Mutations in an antibody Fv modelled against a DUF3168 domain-containing protein

The target was a DUF3168 domain-containing protein, or possibly a single domain of it, and the binder was an antibody Fv.

Target sequence: MTGQQAITEICKMLDAGNVGIQIFKNRREVNFSGSEYIVVNHLPFPQECGLQEGYANINIHAKDTDTGEPDSGRIDQISALVLPLFKETEDAEGNIYTARLGAEFSLYDDSFVPDEDGTSYQNFKIKVTYYN

Starting design: VH: EVKLVESGPELKKPGETVKISCKASGFTDDTLYMNWVKQAPGKGLKWMGWIRMATGETTYADDFKGRFAFSLETSASTAYLQINNLKNEDTATYFCARGTGPHSGFAYWGQGTTLTVSS VL: DIVMTQAPATLSVTPGDRVSLSCRASQSVDIYLYWYQQKSHESPRLLLKYATESISGIPSRFSGSGSGSDFTLTINSVEPEDVGMYYCQNNLNQRSTFGGGTKLEIK

In silico complex, binder last:
Amino acid sequence: MTGQQAITEICKMLDAGNVGIQIFKNRREVNFSGSEYIVVNHLPFPQECGLQEGYANINIHAKDTDTGEPDSGRIDQISALVLPLFKETEDAEGNIYTARLGAEFSLYDDSFVPDEDGTSYQNFKIKVTYYN
Amino acid sequence: EVKLVESGPELKKPGETVKISCKASGFTDDTLYMNWVKQAPGKGLKWMGWIRMATGETTYADDFKGRFAFSLETSASTAYLQINNLKNEDTATYFCARGTGPHSGFAYWGQGTTLTVSS
Amino acid sequence: DIVMTQAPATLSVTPGDRVSLSCRASQSVDIYLYWYQQKSHESPRLLLKYATESISGIPSRFSGSGSGSDFTLTINSVEPEDVGMYYCQNNLNQRSTFGGGTKLEIK
């Protein structure tokens, strides 16, 4: 599995999960003028034999409030639609993930990034466990 | 069973108003979009816009701003297409259609409502 | 709005032929491209989603390829029941647009 294949699948999961906002693969479109959107990209995906781990980013962007603060309420609303998409299965060891394309997609961590251009974003890092 | 059922055929005169219904059944998700699609006789499919079933928010294609209005009756899971001041060019089959997400294709289609506008 | 251009306008074929229908977008639509079949006096039927993905209940002879702005629907072995109109559709920005269609007919 390549990183591009993994993020394509993540984009499909977000669309089927009815997140309801624009989703971009790799980067935002240059001409996009909307106030909220998601960007899905990935870190390096190892291509060795056997069980591998790669990481993808789900970045939820929303315009800051009229006072210049992050719109945490709107980001929380969108996050509540995204997080369950990666929690379809709990195994006997208590691991929580979603299986697609023979790989396991799970929430790894999250971070919040205030932005300098009047938008801020919530990052969800997705661990992708796959066989080569 | 998930299905879309539209109201029956309409015969109208220019200047009149028509209201076409589309009843959704088997859908439990209020985040879905109901799309309207026009097909004039012998012509292709033309997207008219959508209404968000949860909120009543609407978007219209440029050619359908003005005389066209989408609405809904949430208690009956029914969307409506209203066409005011009917013209001969409004003669077409009108479909309601929806997918499973905001960027998805339209997996579900109504049977189409045939509208004939003639003097 | 994104303009979807389909070619050819009409395709006349013999049963068993492998055929390809072209769809081109005026700008990138990424993966948000869909194919429909419409038979005479019927509602459109979704054949493929996300440009290339099969749908349960659709014959395996229908396949899609492409991404971005250039897409192809391939029918590996045309059957007489495949006669009808074929449309591509983009839904990248929640403002959907359809191509003009390709008519498939039997010689």
């Amino acid at each position: 599995m390549t990183g591009q294949q993994a993020i394509t699948e993540i984009c499909k999961m977000l669309d089927a999960g009815n997140v309801g906002i624009q989703i971009f693969k790799n980067r935002r479109e240059v001409n996009f003028s909307g106030s909220e959107y998601i960007v899905v990209n990935h870190l390096p995906f190892p291509q060795e034999c056997g069980l591998q781990e790669g990481y993808a980013n789900i970045n939820i962007h929303a315009k800051d409030t009229d006072t210049g603060e992050p719109d945490s309420g709107r980001i929380d609303q969108i996050s509540a639609l995204v997080l369950p998409l990666f929690k379809e299965t709990e195994d006997a060891e208590g691991n929580i993930y979603t299986a697609r394309l023979g790989a396991e997609f799970s929430l790894y961590d999250d971070s919040f990034v205030p932005d300098e251009d009047g938008t801020s974003y919530q990052n969800f890092k997705i661990k992708v466990t796959y066989y080569n | 069973e998930v299905k879309l059922v539209e109201s029956g055929p309409e015969l109208k005169k220019p200047g009149e108003t028509v209201k076409i219904s589309c009843k959704a059944s088997g859908f439990t998700d209020d985040t879905l979009y109901m799309n309207w699609v026009k097909q004039a006789p012998g012509k292709g499919l033309k997207w008219m816009g959508w209404i968000r079933m949860a909120t009543g928010e609407t978007t219209y294609a440029d050619d359908f701003k003005g005389r066209f209005a989408f609405s809904l009756e949430t208690s009956a899971s029914t969307a409506y297409l209203q066409i005011n001041n009917l013209k001969n060019e409004d003669t077409a089959t009108y479909f309601c259609a929806r997918g499973t997400g905001p960027h998805s294709g339209f997996a579900y289609w109504g049977q189409g409502t045939t509208l004939t506008v003639s003097s | 709005d994104i303009v979807m251009t389909q070619a050819p306008a009409t395709l006349s074929v013999t049963p068993g032929d492998r055929v390809s229908l072209s769809c081109r977008a005026s700008q990138s639509v990424d993966i948000y491209l869909y194919w429909y079949q419409q038979k005479s006096h019927e509602s459109p039927r979704l054949l493929l989603k996300y440009a290339t993905e099969s749908i349960s209940g659709i014959p395996s002879r229908f396949s899609g390829s492409g991404s971005g702005s250039d897409f192809t629907l391939t029918i590996n072995s045309v059957e007489p029941e495949d006669v009808g109109m074929y449309y591509c559709q983009n839904n990248l920005n929640q403002r959907s647009t359809f191509g003009g269609g390709t008519k498939l007919e039997i010689k």

The site comprised a helical stretch (Thr8, Glu9, Cys11, Lys12, Asp15, Ala16), the following loop (Asn18, Gly20, Ile21, Gln22), strand residues Ile23 and Lys25, and loop residues Glu29, Phe32 and Arg100. Target residues carry no prefix here, while H: and L: mark the binder's heavy and light chains, each numbered sequentially. Every structure and binding effect described was predicted by computation, not measured. Each mutant was built on the best design so far, called the baseline, and compared with it.

(1) The mutant combined H:p.Asp29Ser and H:p.Tyr33Phe in CDR-H1, where the original residues grazed Asn18 and Gly20, respectively. The pair was predicted to be harmless but unhelpful, and the baseline stood. The replacements made the same faint contacts, suggesting that neither the carboxylate nor the hydroxyl contributed much in this setting.

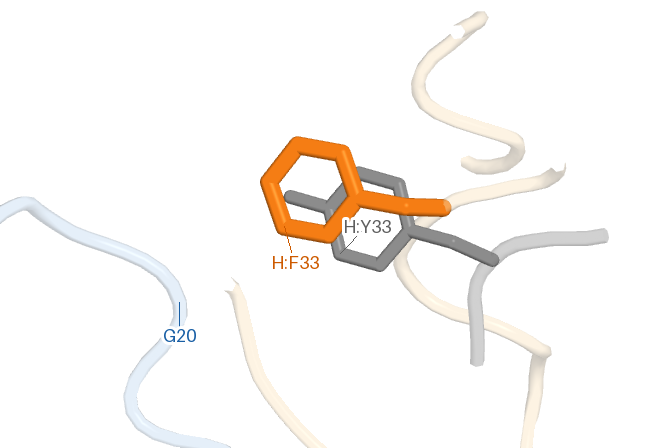
H:p.Tyr33Phe beside Gly20, with the old side chain gray, the new one orange and target residues blue, as in all close-ups. Throughout, dashed lines are the polar contacts of just the one model drawn; the text counts only contacts that most of the models share.

(2) H:p.His103Tyr in CDR-H3 was paired with L:p.Leu92Tyr in CDR-L3. H:His103 had packed against Ile23 and hydrogen-bonded to Asp15 through its backbone, while L:Leu92 brushed Gln22. This mutant was a far poorer predicted binder and was discarded. It could not be placed reliably on the target, so no new contacts could be read. Either bulky ring might have crowded the interface.

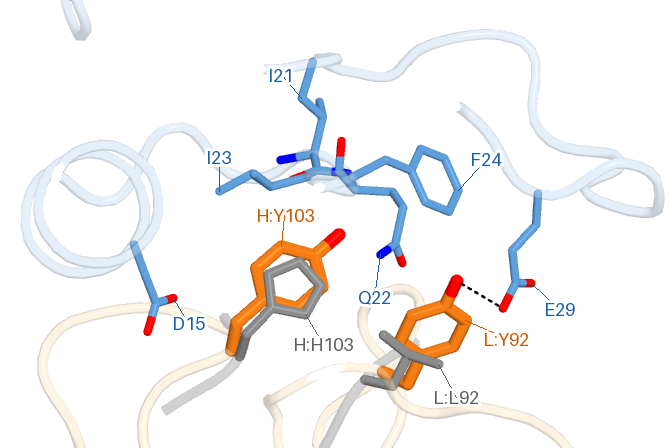
H:p.His103Tyr and L:p.Leu92Tyr, with Asp15, Gln22, Ile23 and Glu29.

(3) H:p.Thr100Trp and H:p.His103Gln both lay in CDR-H3. H:Thr100 scarcely reached Asp15 and Ala16, and H:His103 contacted Asp15 and Ile23 as above. The calculation favored the mutant, which became the baseline. H:Trp100 packed against Ala16, and H:Gln103 kept the backbone bond to Asp15 while hydrogen-bonding to the backbone of Ile23, although H:Ser104 lost its backbone bond to Asp15. A broad indole can cover a small helical side chain, and a flexible amide suits exposed backbone, so either mutation could have supplied the gain.

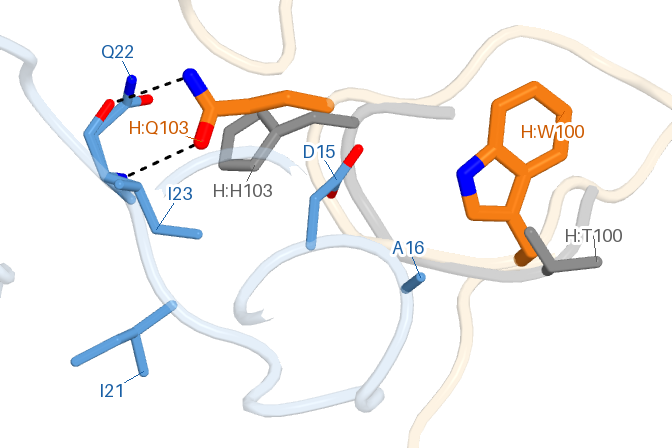
H:p.His103Gln and H:p.Thr100Trp, with Asp15, Ala16 and Ile23.

(4) H:p.Tyr33Phe was tried again, now with H:p.Pro102Leu in CDR-H3. In this baseline H:Tyr33 hydrogen-bonded to the Gly20 backbone, and H:Pro102 rested on Gly20 and Ile21. Together the mutations were predicted to stabilize the complex, and both were carried forward. H:Phe33 only skimmed Gly20, H:Leu102 packed against Ile21, and L:Asp30 gained packing with Lys25. Leucine plausibly suited the nonpolar Ile21, and it also restored the backbone NH that proline lacks. Mutant 1 hinted that the phenylalanine mattered less, but its background was different.

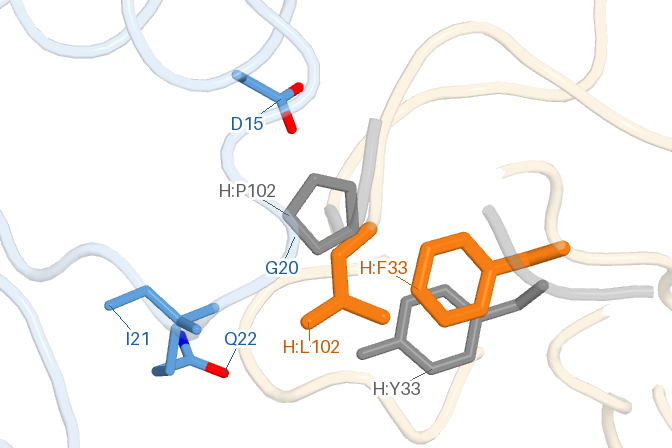
H:p.Pro102Leu and H:p.Tyr33Phe, with Gly20 and Ile21.

(5) H:p.Thr31Ala and H:p.Phe33Asp altered CDR-H1, where H:Thr31 had no persistent target contact and H:Phe33 lay lightly against Gly20. The mutant was predicted to bind more weakly and was dropped. H:Ala31 grazed Asn18, H:Asp33 made no lasting contact, and H:Arg52 lost a hydrogen bond to the Gly20 backbone. An aromatic ring at H:33 may have helped position that arginine, whereas a carboxylate could have diverted it, though the alanine might also have contributed.

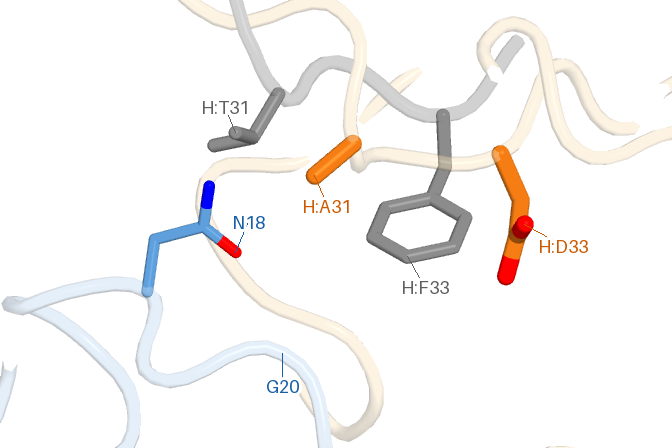
H:p.Thr31Ala and H:p.Phe33Asp, with Asn18 and Gly20.

(6) H:p.Leu32Ser in CDR-H1 accompanied L:p.Leu92Lys. H:Leu32 made no consistent target contact, and L:Leu92 now hydrogen-bonded to Gln22 through its backbone. The result was a better predicted binder, adopted as the baseline. L:Lys92 retained that bond and added a salt bridge to Glu29, while H:Ser32 brushed Asn18. Elsewhere, H:Phe33 packed onto Gly20 and L:Tyr50 onto Asp15. A long cationic side chain reaching an acidic loop residue offered the simplest explanation, although the lysine was not tested alone.

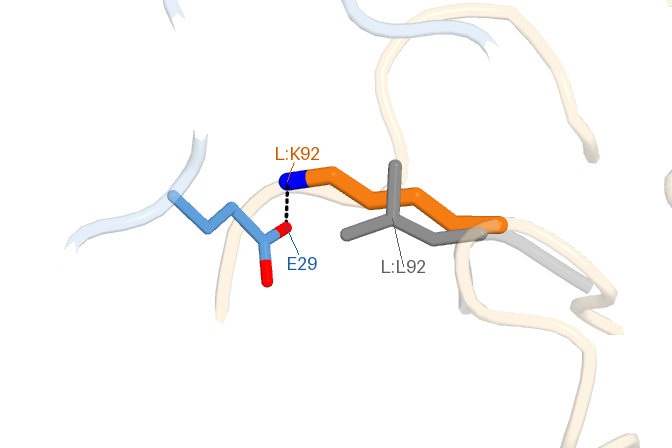
L:p.Leu92Lys, with Glu29.

(7) L:p.Ile31Val shortened a CDR-L1 residue that packed against Thr8 and Lys12. This single mutation was predicted to be helpful and joined the baseline. L:Val31 touched the same residues, so the contacts did not explain the gain. The smaller branched side chain may simply have sat more comfortably against the helix.

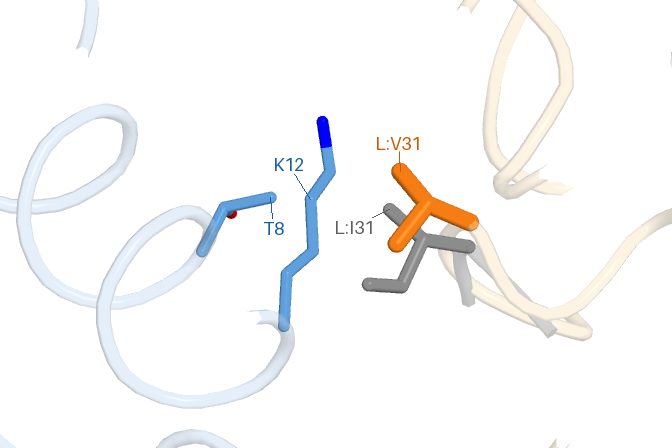
L:p.Ile31Val, with Thr8 and Lys12.

(8) H:p.Arg52Gln in CDR-H2 was combined with H:p.Leu102Trp. H:Arg52 hydrogen-bonded to the Gly20 backbone, while H:Leu102 packed on Gly20 and Ile21 and bonded to Asp15 through its backbone. The calculation strongly disfavored this mutant, leaving the baseline in place. The Fv shifted on the target, and H:Gln52 found no stable partner. H:Trp102 packed against Asp15 and Gly20 and made backbone hydrogen bonds to Asp15 and Asn18, but no longer covered Ile21. The contacts of H:Trp100 with Ala16 and H:Gln103 with Ile23 disappeared, as did L:Tyr50 packing on Asp15. The indole may have been too large, or glutamine too short to replace arginine.

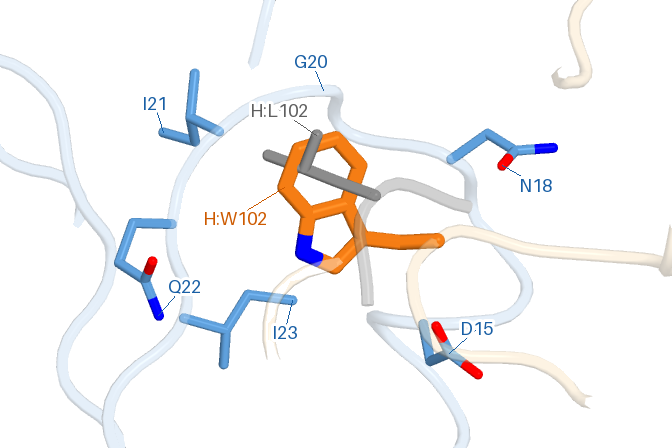
H:p.Leu102Trp, with Asp15, Asn18, Gly20 and Ile21.

(9) L:p.Leu33Val in CDR-L1 and L:p.Ser54Pro in CDR-L2 replaced residues with no sustained target contact. Predicted binding was essentially unchanged, and neither mutation was kept. The new residues also stayed clear of the target, which probably accounted for their tolerance. A backbone hydrogen bond appeared between H:Thr31 and Asn18 without evident benefit.

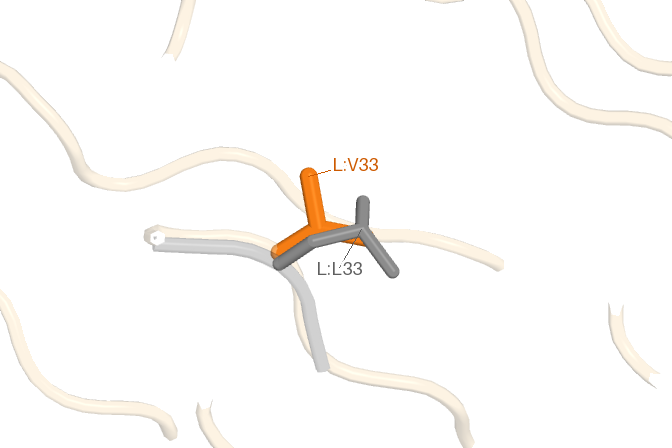
L:p.Leu33Val, with no target residue near enough to be drawn.

(10) H:p.Leu102Phe was tested with L:p.Tyr32Trp in CDR-L1. H:Leu102 contacted Asp15, Gly20 and Ile21, whereas L:Tyr32 only skirted Cys11 and Ile23. The calculation had no clear preference, so the baseline was retained. H:Phe102 preserved the leucine's contacts and reached Gln22, and L:Trp32 packed on Cys11 and Asp15. However, H:Arg52 lost its bond to Gly20 and H:Trp100 its packing on Ala16. The larger rings appeared to trade existing contacts for new ones.

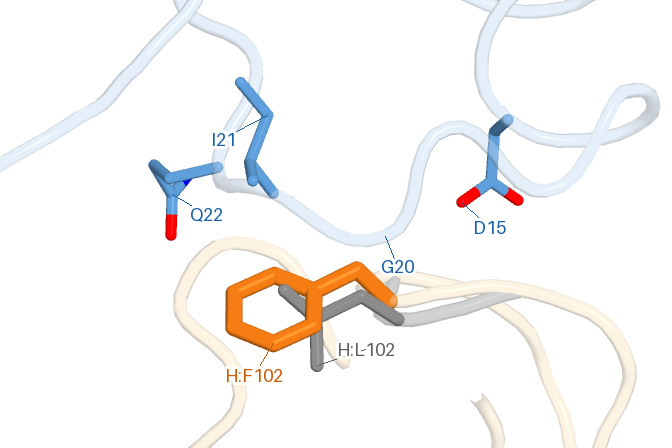
H:p.Leu102Phe, with Asp15, Gly20, Ile21 and Gln22.

(11) H:p.Ser32Gly and H:p.Gln103Tyr replaced a residue grazing Asn18 and one hydrogen-bonded to Asp15 and the Ile23 backbone. They were predicted to destabilize the complex severely and were set aside. H:Gly32 still grazed Asn18. H:Tyr103 kept the glutamine's bonds, added one to Gln22 and packed on Asp15 and Ile23, but H:Trp100 came off Ala16 and H:Leu102 off Gly20 and Ile21. The ring probably gained its contacts at the expense of the rest of CDR-H3, consistent with mutant 2, although glycine might also have loosened CDR-H1.

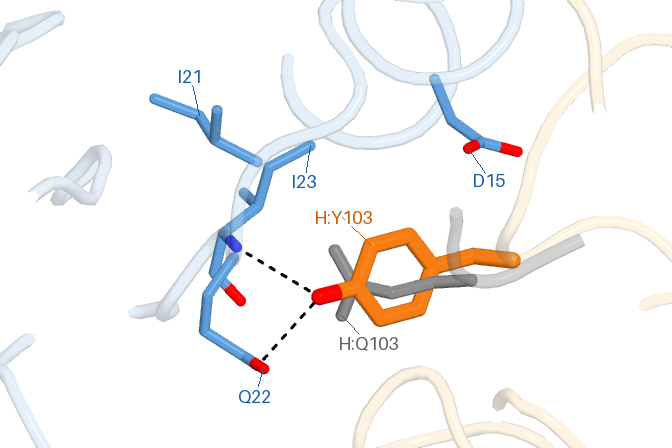
H:p.Gln103Tyr, with Asp15, Ile21, Gln22 and Ile23.

(12) L:p.Tyr34Phe removed the hydroxyl from a CDR-L1 residue in marginal contact with Asp15. The mutation was predicted to be harmful and was not adopted. L:Phe34 had no lasting target contact, while H:Trp100 gained a backbone hydrogen bond to Asn18. The hydroxyl may have given Asp15 a more polar environment, but so faint a contact left the reason uncertain.

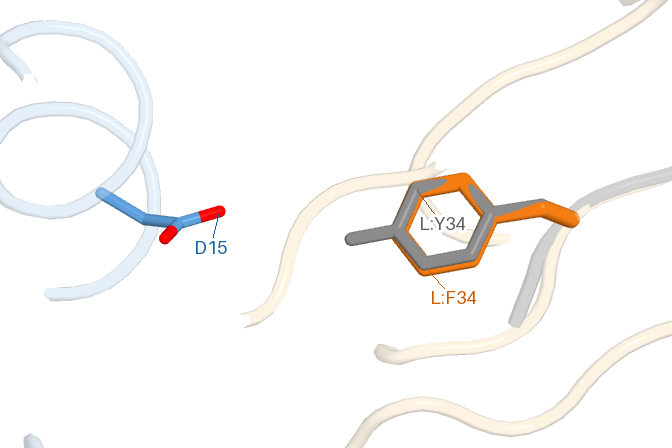
L:p.Tyr34Phe, with Asp15.

(13) H:p.Trp100Ser came with the reversion H:p.Gln103His. H:Trp100 packed on Ala16 and, in this baseline, hydrogen-bonded to Asp15, while H:Gln103 bridged Asp15 and Ile23. The mutant was predicted to bind much more weakly, and the baseline remained. H:Ser100 made only a backbone bond to Asn18. H:His103 kept the glutamine's bonds and packed on Asp15, Gln22 and Ile23. New hydrogen bonds joined H:Thr31 to Asn18 and H:Ser104 to Asp15, while L:Gln94 lost one to Gln22. Since histidine preserved the local contacts, loss of the indole seemed the likelier cause, though the two mutations were not separated.

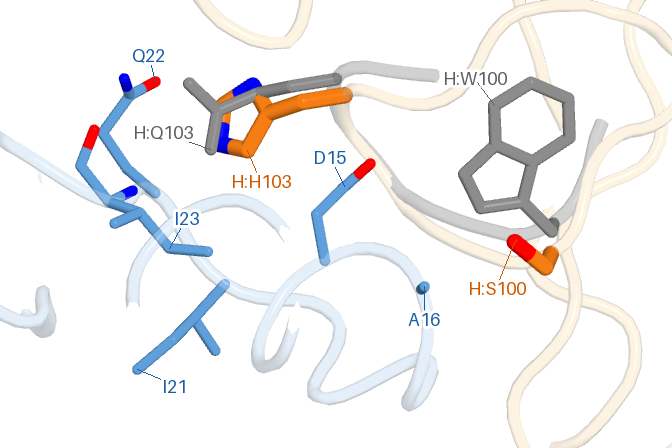
H:p.Gln103His and H:p.Trp100Ser, with Asp15, Ala16, Gln22 and Ile23.

(14) L:p.Tyr50Arg and L:p.Glu53Thr changed CDR-L2. L:Tyr50 packed on Lys12 and Asp15 and hydrogen-bonded to the latter. L:Glu53, although close to the like-charged Glu9, packed on Lys12 and formed salt bridges with Lys12 and Arg100. The pair was heavily disfavored by the calculation and was not kept. No dependable binding arrangement emerged. Adding a positive charge while removing a negative one probably made this loop a poor match for Lys12 and Arg100, outweighing any relief near Glu9.

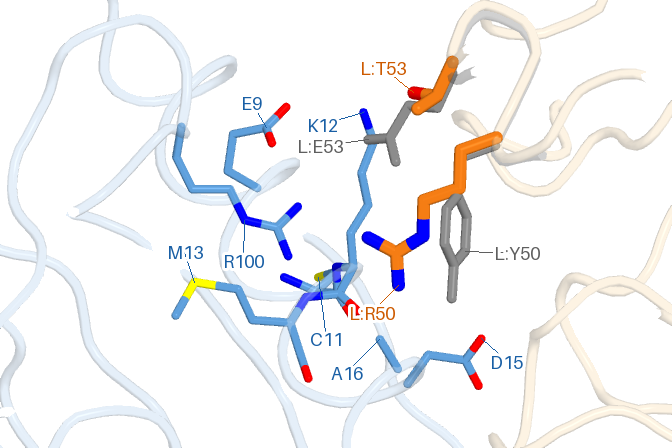
L:p.Tyr50Arg and L:p.Glu53Thr overlaid on the baseline structure, with Glu9, Lys12, Asp15 and Arg100.

The best design overall was mutant 7, a far better predicted binder than the start, with a confidently modelled interface. It carried H:p.Leu32Ser, H:p.Tyr33Phe, H:p.Thr100Trp, H:p.Pro102Leu, H:p.His103Gln, L:p.Ile31Val and L:p.Leu92Lys.

Final design: VH: EVKLVESGPELKKPGETVKISCKASGFTDDTSFMNWVKQAPGKGLKWMGWIRMATGETTYADDFKGRFAFSLETSASTAYLQINNLKNEDTATYFCARGWGLQSGFAYWGQGTTLTVSS VL: DIVMTQAPATLSVTPGDRVSLSCRASQSVDVYLYWYQQKSHESPRLLLKYATESISGIPSRFSGSGSGSDFTLTINSVEPEDVGMYYCQNNKNQRSTFGGGTKLEIK

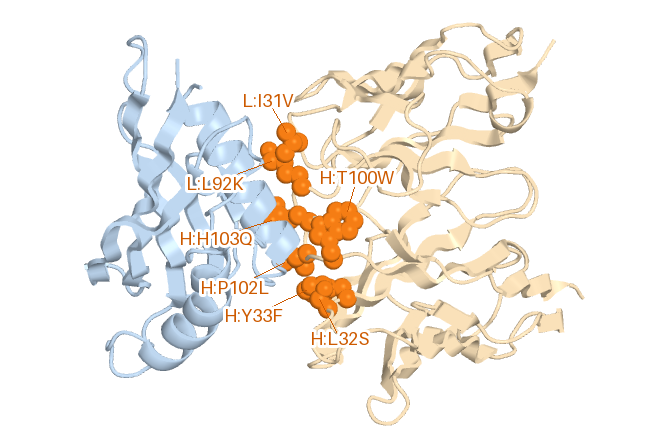
The whole final complex, with the target pale blue, the binder pale orange and side chains that differ from the start as orange spheres.

The predictions favored a binder that surrounded Asp15 with hydrogen bonds, from H:Trp100, L:Tyr50 and the backbone of H:102 and H:103, with the L:Tyr34 hydroxyl nearby. In CDR-H3 they favored a large aromatic at H:100 over Ala16, a medium hydrophobic residue at H:102 against Gly20 and Ile21, and a slender amide at H:103 facing the Ile23 backbone. An aromatic at H:33 and arginine at H:52 met Gly20, while a compact valine at L:31 suited Thr8 and Lys12. The light chain supplied complementary charges, with L:Asp30 facing Lys25, L:Glu53 facing Lys12 and Arg100, and L:Lys92 facing Glu29, and both L:Lys92 and L:Gln94 hydrogen-bonded to Gln22.

The predictions argued against removing the L:Tyr34 hydroxyl and, less directly because these mutations came in pairs, against tyrosine at H:103, tryptophan at H:102, serine at H:100, aspartate at H:33 and a more positive CDR-L2. Extra contacts from a bulkier side chain brought no predicted advantage when neighboring residues lost their hold on the target.